# Designing a minibinder for an HK97 gp10 family phage protein

The target is an HK97 gp10 family phage protein from Paenibacillus sp. 1011MAR3C5.

Target sequence: MTQSFQITYDDSAVENFLNSMLGSTLTAAESEIGRSMEKLHKQAKQLAPVNGDQPLLESWIDIKSEGSNIVGEVYFAAIRSEDAQDEKSAIYLHEVGGDPNTTQHLKFLERPFQENYQDFVNNLAKEIGKEWR

Starting binder sequence: SEEEEIEEEIIKMFLKSKKENPNESFEEFTERLVEEYEENGFDEEEKKIVEFIKKEFPSFNKYFTKVSIPLSPKDILQILFFHQ

In silico complex, binder last:
């Protein structure tokens, strides 16, 4: 926890204020993480390998909250059991690629994540900062 | 292998369930599946699924690639105080 000062005068009023601000801050953080994961998911889908018009991988977003912890995730997975084999698995297609003639699909989730990461942090800071003004 | 067939079946069930329950994570889905099977009784295939989930949950990582942004309360406070 970042250092906070202990208030020695009226702790119940301060605690009520901090709990209220924490609640709204967590709501804003979860909402902004959701928007960031939606952007990432869309960009990753544009890069993910396809067979003609058919995606090779299924994908989704999970936003998880346990108490005050929030986790945003984007997943890609094989659609069929025969596609989960080594060279058709999500991990293989991401790390090695399925087409020796191109690298356009390589790291299809990692690249947009790294490219957007600073923007995701900046937007998060902006949105949660609004709750503290 | 039989284990791979069980894993694939669980993944297929999850993907179908995700369309109906978009806010349910994979971990939450598998927990719910076990609870439902234990309450309603098992046939032999369902028993294998339940026993596999309880025993080998981390094996599903081979089916997924993912990125995560975890935020703790400490992370949120650091962002508020240090990101200008």
């Amino acid at each position: 926890m970042t250092q906070s000062f202990q208030i020695t005068y009226d702790d119940s009023a301060v605690e009520n204020f901090l709990n209220s601000m924490l609640g709204s801050t967590l709501t804003a953080a979860e909402s902004e993480i959701g928007r960031s994961m939606e952007k990432l998911h869309k960009q990753a889908k544009q890069l993910a390998p396809v067979n003609g018009d058919q995606p090779l991988l299924e994908s989704w977003i999970d936003i998880k909250s346990e108490g005050s912890n929030i986790v945003g995730e984007v997943y890609f997975a094989a659609i069929r059991s025969e596609d989960a084999q080594d060279e058709k698995s999500a991990i293989y297609l991401h790390e090695v690629g399925g087409d020796p003639n191109t690298t356009q699909h390589l790291k299809f989730l990692e690249r947009p994540f790294q490219e957007n990461y600073q923007d995701f942090v900046n937007n998060l800071a902006k949105e949660i900062g609004k709750e503290w003004r | 292998s039989e284990e791979e067939e069980i894993e694939e079946e669980i993944i297929k069930m999850f993907l179908k369930s995700k369309k109906e329950n978009p806010n349910e994570s994979f971990e939450e889905f598998t927990e719910r599946l076990v609870e439902e099977y234990e309450e309603n009784g098992f046939d032999e295939e369902e028993k294998k699924i339940v026993e596999f989930i309880k025993k080998e949950f981390p094996s599903f990582n081979k089916y997924f690639t993912k990125v995560s942004i975890p935020l703790s309360p400490k992370d949120i406070l650091q962002i508020l105080f240090f990101h200008q």

Every structure and every effect on binding described here comes from computation, not from experiment.

## 1. What do T65D and H83L do to the starting design?

Binder T65 pairs its backbone with target F76 and rests on A90 and H94. Binder H83 touches target V121, N122 and A125, hydrogen bonding to N122. The pair is predicted to destabilize the complex severely, leaving no reliable pose. Neither mutation can be blamed individually. The starting design remains the parent, the best design so far.

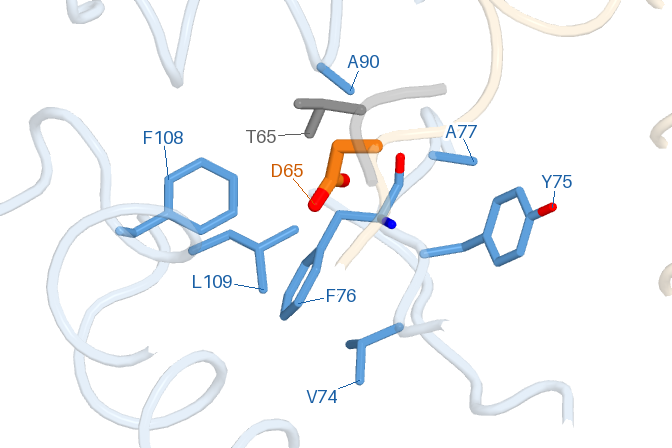
T65D laid onto the parent's pose near target F76 and A90, with the old side chain gray, the new one orange and target residues blue. The close-ups each come from a single predicted structure, whose polar contacts are dashed; the discussion ignores those that don't recur across predictions.

## 2. How does the binder respond to L15Q and Q78G?

Binder L15 lies against target E58 and W60, while Q78 has no lasting contact. A large destabilization is predicted, with no dependable pose, so the parent stays. Glutamine may cover the tryptophan less well, and glycine may loosen the binder's fourth helix.

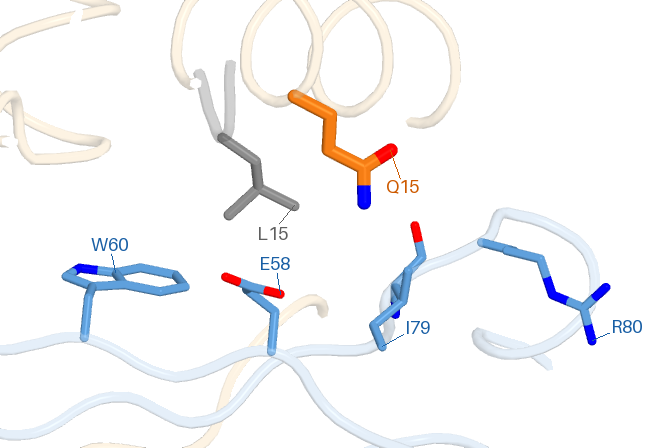
L15Q laid onto the parent's pose, with target E58 and W60.

## 3. What happens with F14M and L77K?

Binder F14 leans on target W60, and L77 makes no steady contact. These mutations are predicted to destabilize the complex greatly and are dropped. No convincing pose emerges. Losing an aromatic partner for W60 could be responsible, as could a lysine disturbing the binder's own packing.

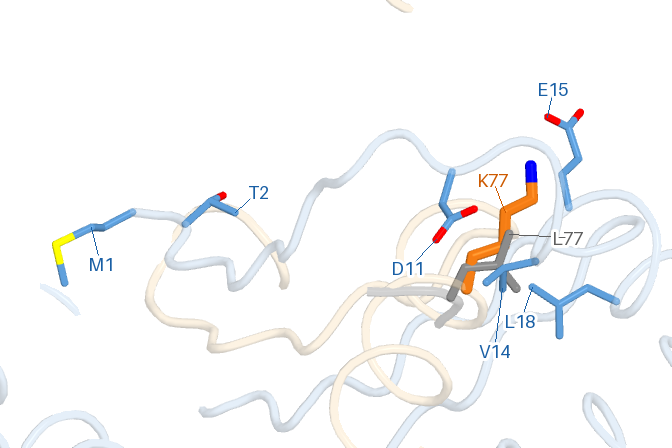
L77K, with target D11, V14, E15 and L18.

## 4. What is the effect of L71R with S72G?

Binder L71 sits against target I33 and L124 and pairs its backbone with I70. Binder S72 only grazes target S68 and N69. The prediction is a far less stable complex with no settled pose, and the parent is kept. Arginine probably suits this hydrophobic site poorly, though glycine's flexibility may contribute.

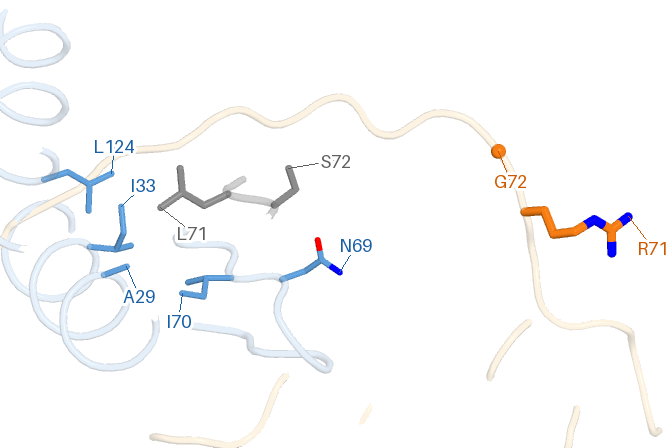
L71R and S72G laid onto the parent's pose, with target I33, I70 and L124.

## 5. How do K18E and Y63Q fare?

Binder K18 lies on target W60, hydrogen bonds to the I61 backbone and forms a salt bridge with D62. Binder Y63 touches target A84. Strong destabilization is predicted, without a trustworthy pose, so neither is retained. Charge reversal is a plausible cause, since glutamate would repel D62.

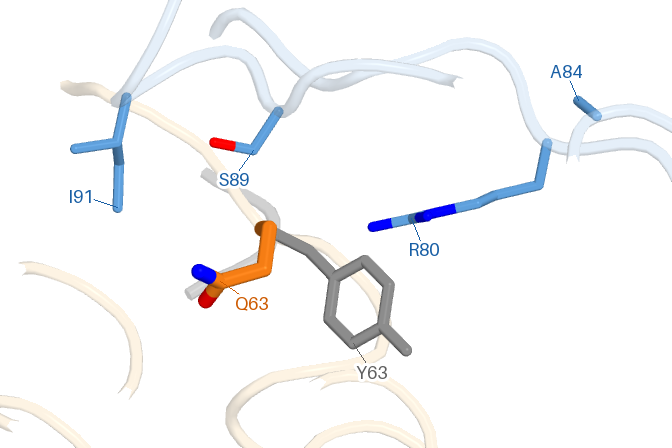
Y63Q, with target R80, A84 and S89.

## 6. What comes of combining T65D, S68K, P70V and Q78P?

Binder T65 pairs with target F76, and S68 hydrogen bonds to target E73. Binder P70 brushes target I70 and V71, while Q78 has no steady partner. The set is predicted to destabilize the complex sharply and is discarded. With no reliable pose the cause is uncertain, but proline at 78 could break the helix carrying binder I79 and L80.

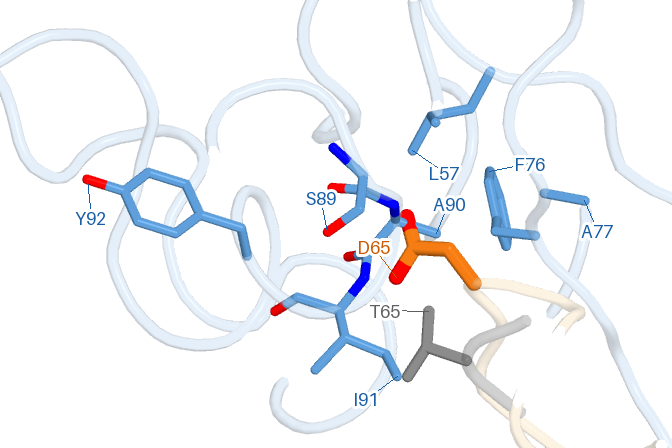
T65D laid onto the parent's pose, with target F76, A90 and I91.

## 7. What follows from K74F, I76F, L80W and H83N?

All four lie in the binder's fourth helix. K74 has no stable contact, and I76 skims target T25, L26, A29 and I128. L80 meets target I128 and W132, and H83 bonds to target N122. The complex is predicted to be heavily destabilized, with no clear pose, and the parent stands. Three new aromatic side chains may be too much bulk together.

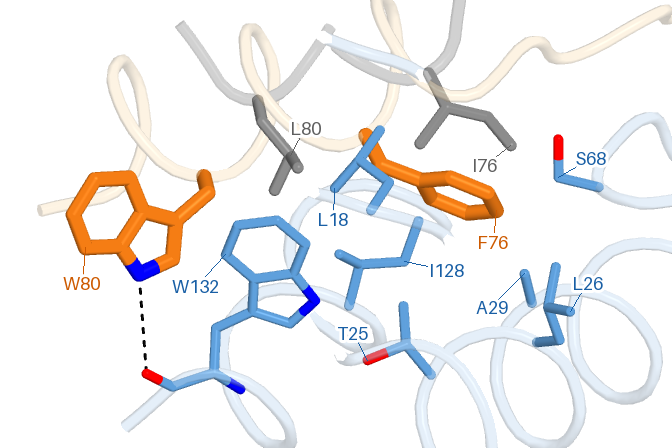
I76F and L80W, with target L26, A29, I128 and W132.

## 8. What do E4R, T65D, V67I and P70V do together?

Binder E4 has no steady contact. On the binder's strand, T65 pairs with target F76, V67 pairs with V74 and touches L109 and F113, and P70 hardly reaches the target. This combination is predicted to stabilize the complex and becomes the parent.

R4 hydrogen bonds to the backbone of target D86. D65 keeps its pairing and adds target I91, I67 reaches target L40, and V70 rests on target N69 and V71. Binder F26 also gains target W60, although binder E27 now lies near the like-charged target E66.

Valine suits a strand better than proline, and isoleucine may fill the hydrophobic site more fully, but no mutation is isolated. T65D and P70V also appeared in design 6, so context evidently matters.

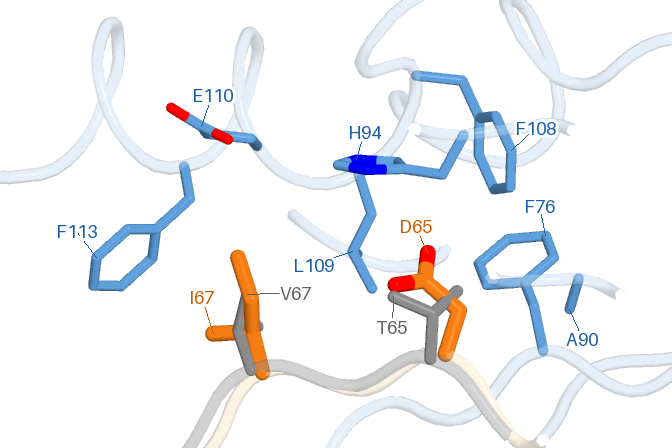
T65D and V67I, with target F76, H94, L109 and F113.

## 9. How does the parent take L15F, E27D, F64A and L71Y?

Binder L15 touches target E58 and W60, and E27 forms a salt bridge with target K64. Binder F64 nestles among target W60, Y75 and A77, while L71 meets I33 and L124. A major loss of stability is predicted, with no credible pose, and none is kept. Alanine likely leaves a gap at 64, and tyrosine may crowd the site at 71.

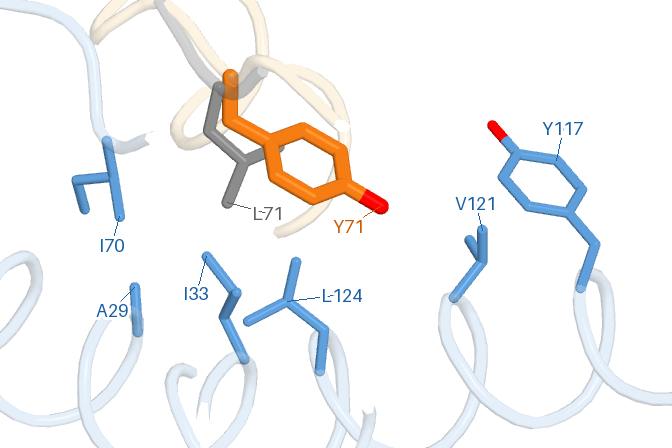
L71Y, with target I33, I70 and L124.

## 10. What results from R4Y, F26R, Y63N and F64S?

Binder R4 bonds to target D86, and Y63 now touches target S89. Binder F26 and F64 both contact target W60. These mutations are predicted to destabilize the complex drastically, leaving the pose unresolved and the parent in place. Replacing both phenylalanines with polar residues probably strips hydrophobic cover from W60.

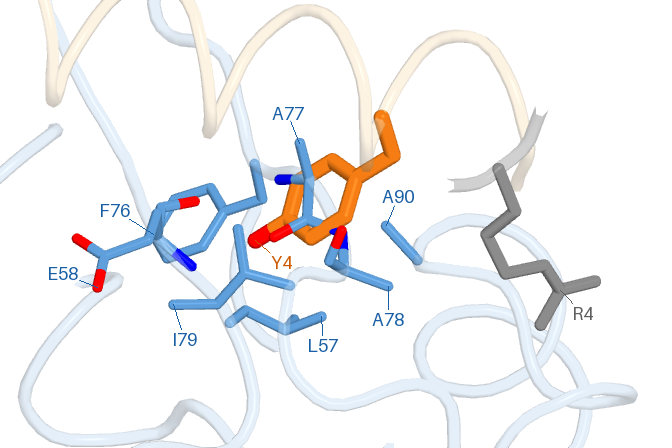
R4Y laid onto the parent's pose, with target E58, A78 and I79.

## 11. What changes with E27S and F82L?

Binder E27 lies between opposite charges, target K64 and E66, while F82 has no regular contact. The pair is predicted to destabilize the complex markedly and is set aside.

Neither new residue holds a target contact. The K64 salt bridge disappears, binder K18 loses its bond to target I61, and binder F26 leaves target W60 and D62. The bridge may anchor this whole region, although F82L is not ruled out.

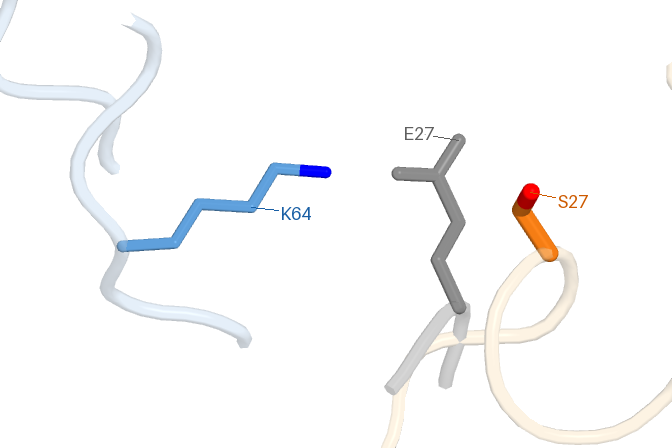
E27S, with target K64.

## 12. Where do F64P, I67Q, I76R and H83I lead?

Binder F64 contacts target W60, Y75 and A77, and I67 contacts L40, L109 and F113. Binder I76 lightly touches target A29, I128 and their neighbours, and H83 now rests only on target A125. Severe destabilization is predicted, with no firm pose, so the parent carries on. Glutamine and arginine bring polar groups to largely hydrophobic surfaces, and proline may distort the approach to the strand.

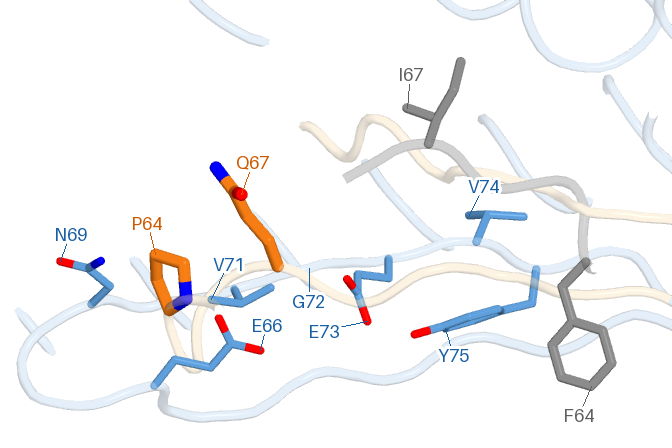
I67Q and F64P laid onto the parent's pose, with target E73, V74 and Y75.

## 13. What difference do F64L and L80F make?

Binder F64 sits among target W60, Y75 and A77, and L80 lies on target I128 and W132. The predicted stability of the complex is about the same, and the parent is retained.

L64 keeps all three partners, and F80 adds target G129. Binder I76 settles onto target A29 and I128, while I67 loses target L40. Both sites seem to accept another sizeable hydrophobic residue, though opposing effects could cancel.

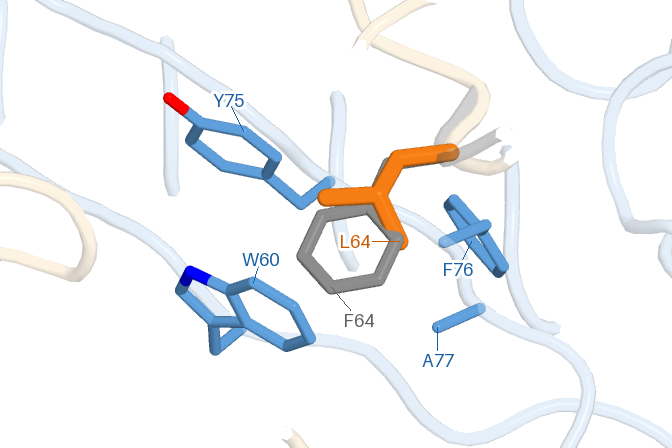
F64L, with target W60, Y75 and A77.

## 14. How do I67G and S68D affect the complex?

Binder I67 pairs with target V74 and fits against L40, L109 and F113. Binder S68 hydrogen bonds to target E73. The design is predicted to be greatly destabilized, lacks a reliable pose and goes no further. Glycine presumably empties the hydrophobic site, while aspartate would face E73's negative charge.

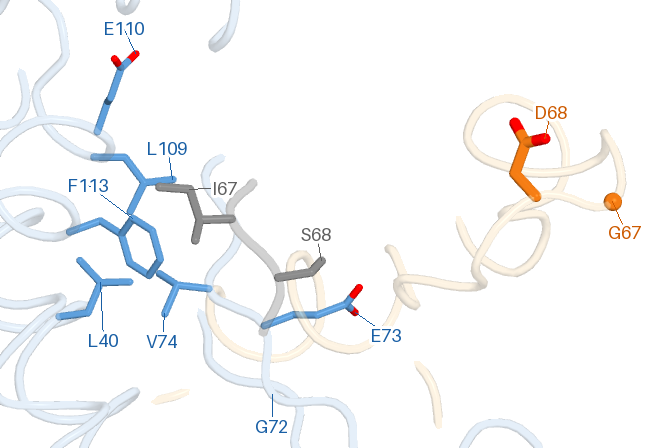
I67G and S68D laid onto the parent's pose, with target L40, E73, L109 and F113.

## 15. What happens with E27L and D65N?

Binder E27 bridges to target K64, and D65 pairs with target F76 and touches A90, I91 and H94. Prediction points to a much less stable complex, so the parent is unchanged.

N65 preserves those contacts, but L27 scarcely reaches K64. Binder K18 loses target W60 and I61, and binder S25 loses target D62, although I11 gains target W60 and I79. The resemblance to design 11 suggests that the missing salt bridge is the main cost.

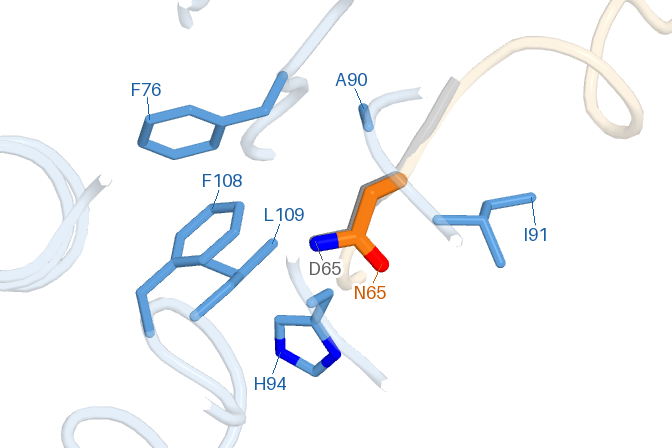
D65N, with target F76, A90, I91 and H94.

## 16. What do F64R and K66M bring?

Binder F64 rests on target W60, Y75 and A77. Binder K66 lies along target Y75 and forms a salt bridge with E73. Together the mutations are predicted to destabilize the complex badly, with no dependable pose, and are dropped. The likely costs are a charge in a hydrophobic site and a lost salt bridge.

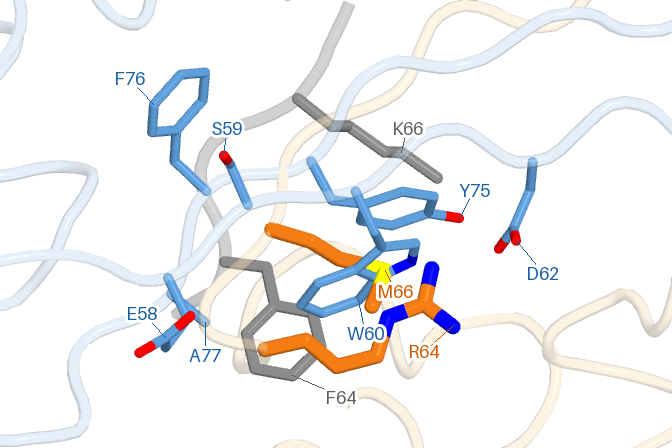
F64R and K66M laid onto the parent's pose, with target W60, Y75 and A77.

## 17. How do E7M and H83L play out?

Binder E7 has no persistent contact, and H83 touches target A125. The pair is predicted to stabilize the complex, making this design the parent.

M7 has no steady contact either, and L83 still touches A125, so the contacts do not explain the gain. Leucine may suit the small nonpolar alanine better. Unlike in design 1, this parent's histidine had no bond to target N122 to lose.

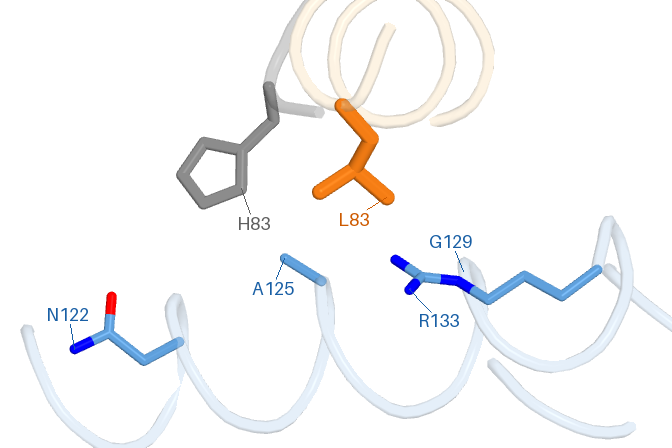
H83L, with target N122, A125 and G129.

## 18. What is the effect of S1D and D65K?

Binder S1 just brushes target E87, while D65 pairs with target F76 and contacts A90, I91 and H94. Stabilization of the complex is predicted, and both mutations are kept.

K65 retains those contacts and adds a salt bridge to target E95. D1 grazes target R80, and binder E8 now rests on R80 and bonds to its backbone. The new charge pair is a plausible reason, though S1D may share the credit.

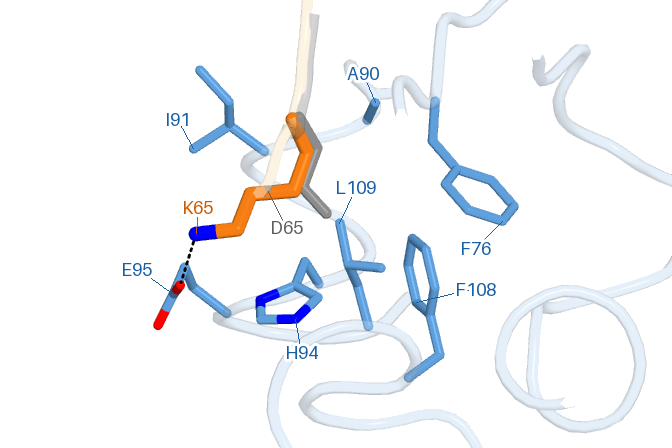
D65K, with target F76, I91, H94 and E95.

## What does this target want from a binder?

Design 18 is the best overall, predicted to form a far more stable complex than the start. It carries S1D, E4R, E7M, T65K, V67I, P70V and H83L.

Final sequence: DEEREIMEEIIKMFLKSKKENPNESFEEFTERLVEEYEENGFDEEEKKIVEFIKKEFPSFNKYFKKISIVLSPKDILQILFFLQ

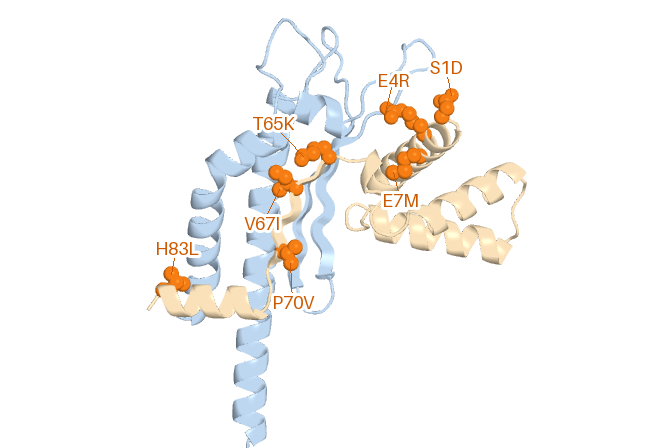
The final complex, with the target pale blue, the binder pale orange and side chains that differ from the start as orange spheres.

The predictions favor a binder strand whose residues 65, 67, 69 and 71 pair with the backbone of target F76, V74, G72 and I70. Aliphatic side chains at 67, 69 and 71 cover target I33, M37, L109, F113 and L124, and valine suits position 70.

They also favor hydrophobic cover for target W60 from binder F14, L15, F26 and either phenylalanine or leucine at 64. Binder I76, I79, L80 and L83 present a nonpolar helix face to target L124, A125, I128 and W132.

The preferred charges are complementary: binder K18 with target D62, E27 with target K64, K65 with target E95 and K66 with target E73.

The predictions disfavor small or polar residues at 64 and 67, charged or aromatic ones at 71, replacing E27, and proline or glycine within the fourth helix. Because mutations were always tested in groups, these position-level preferences remain inferences.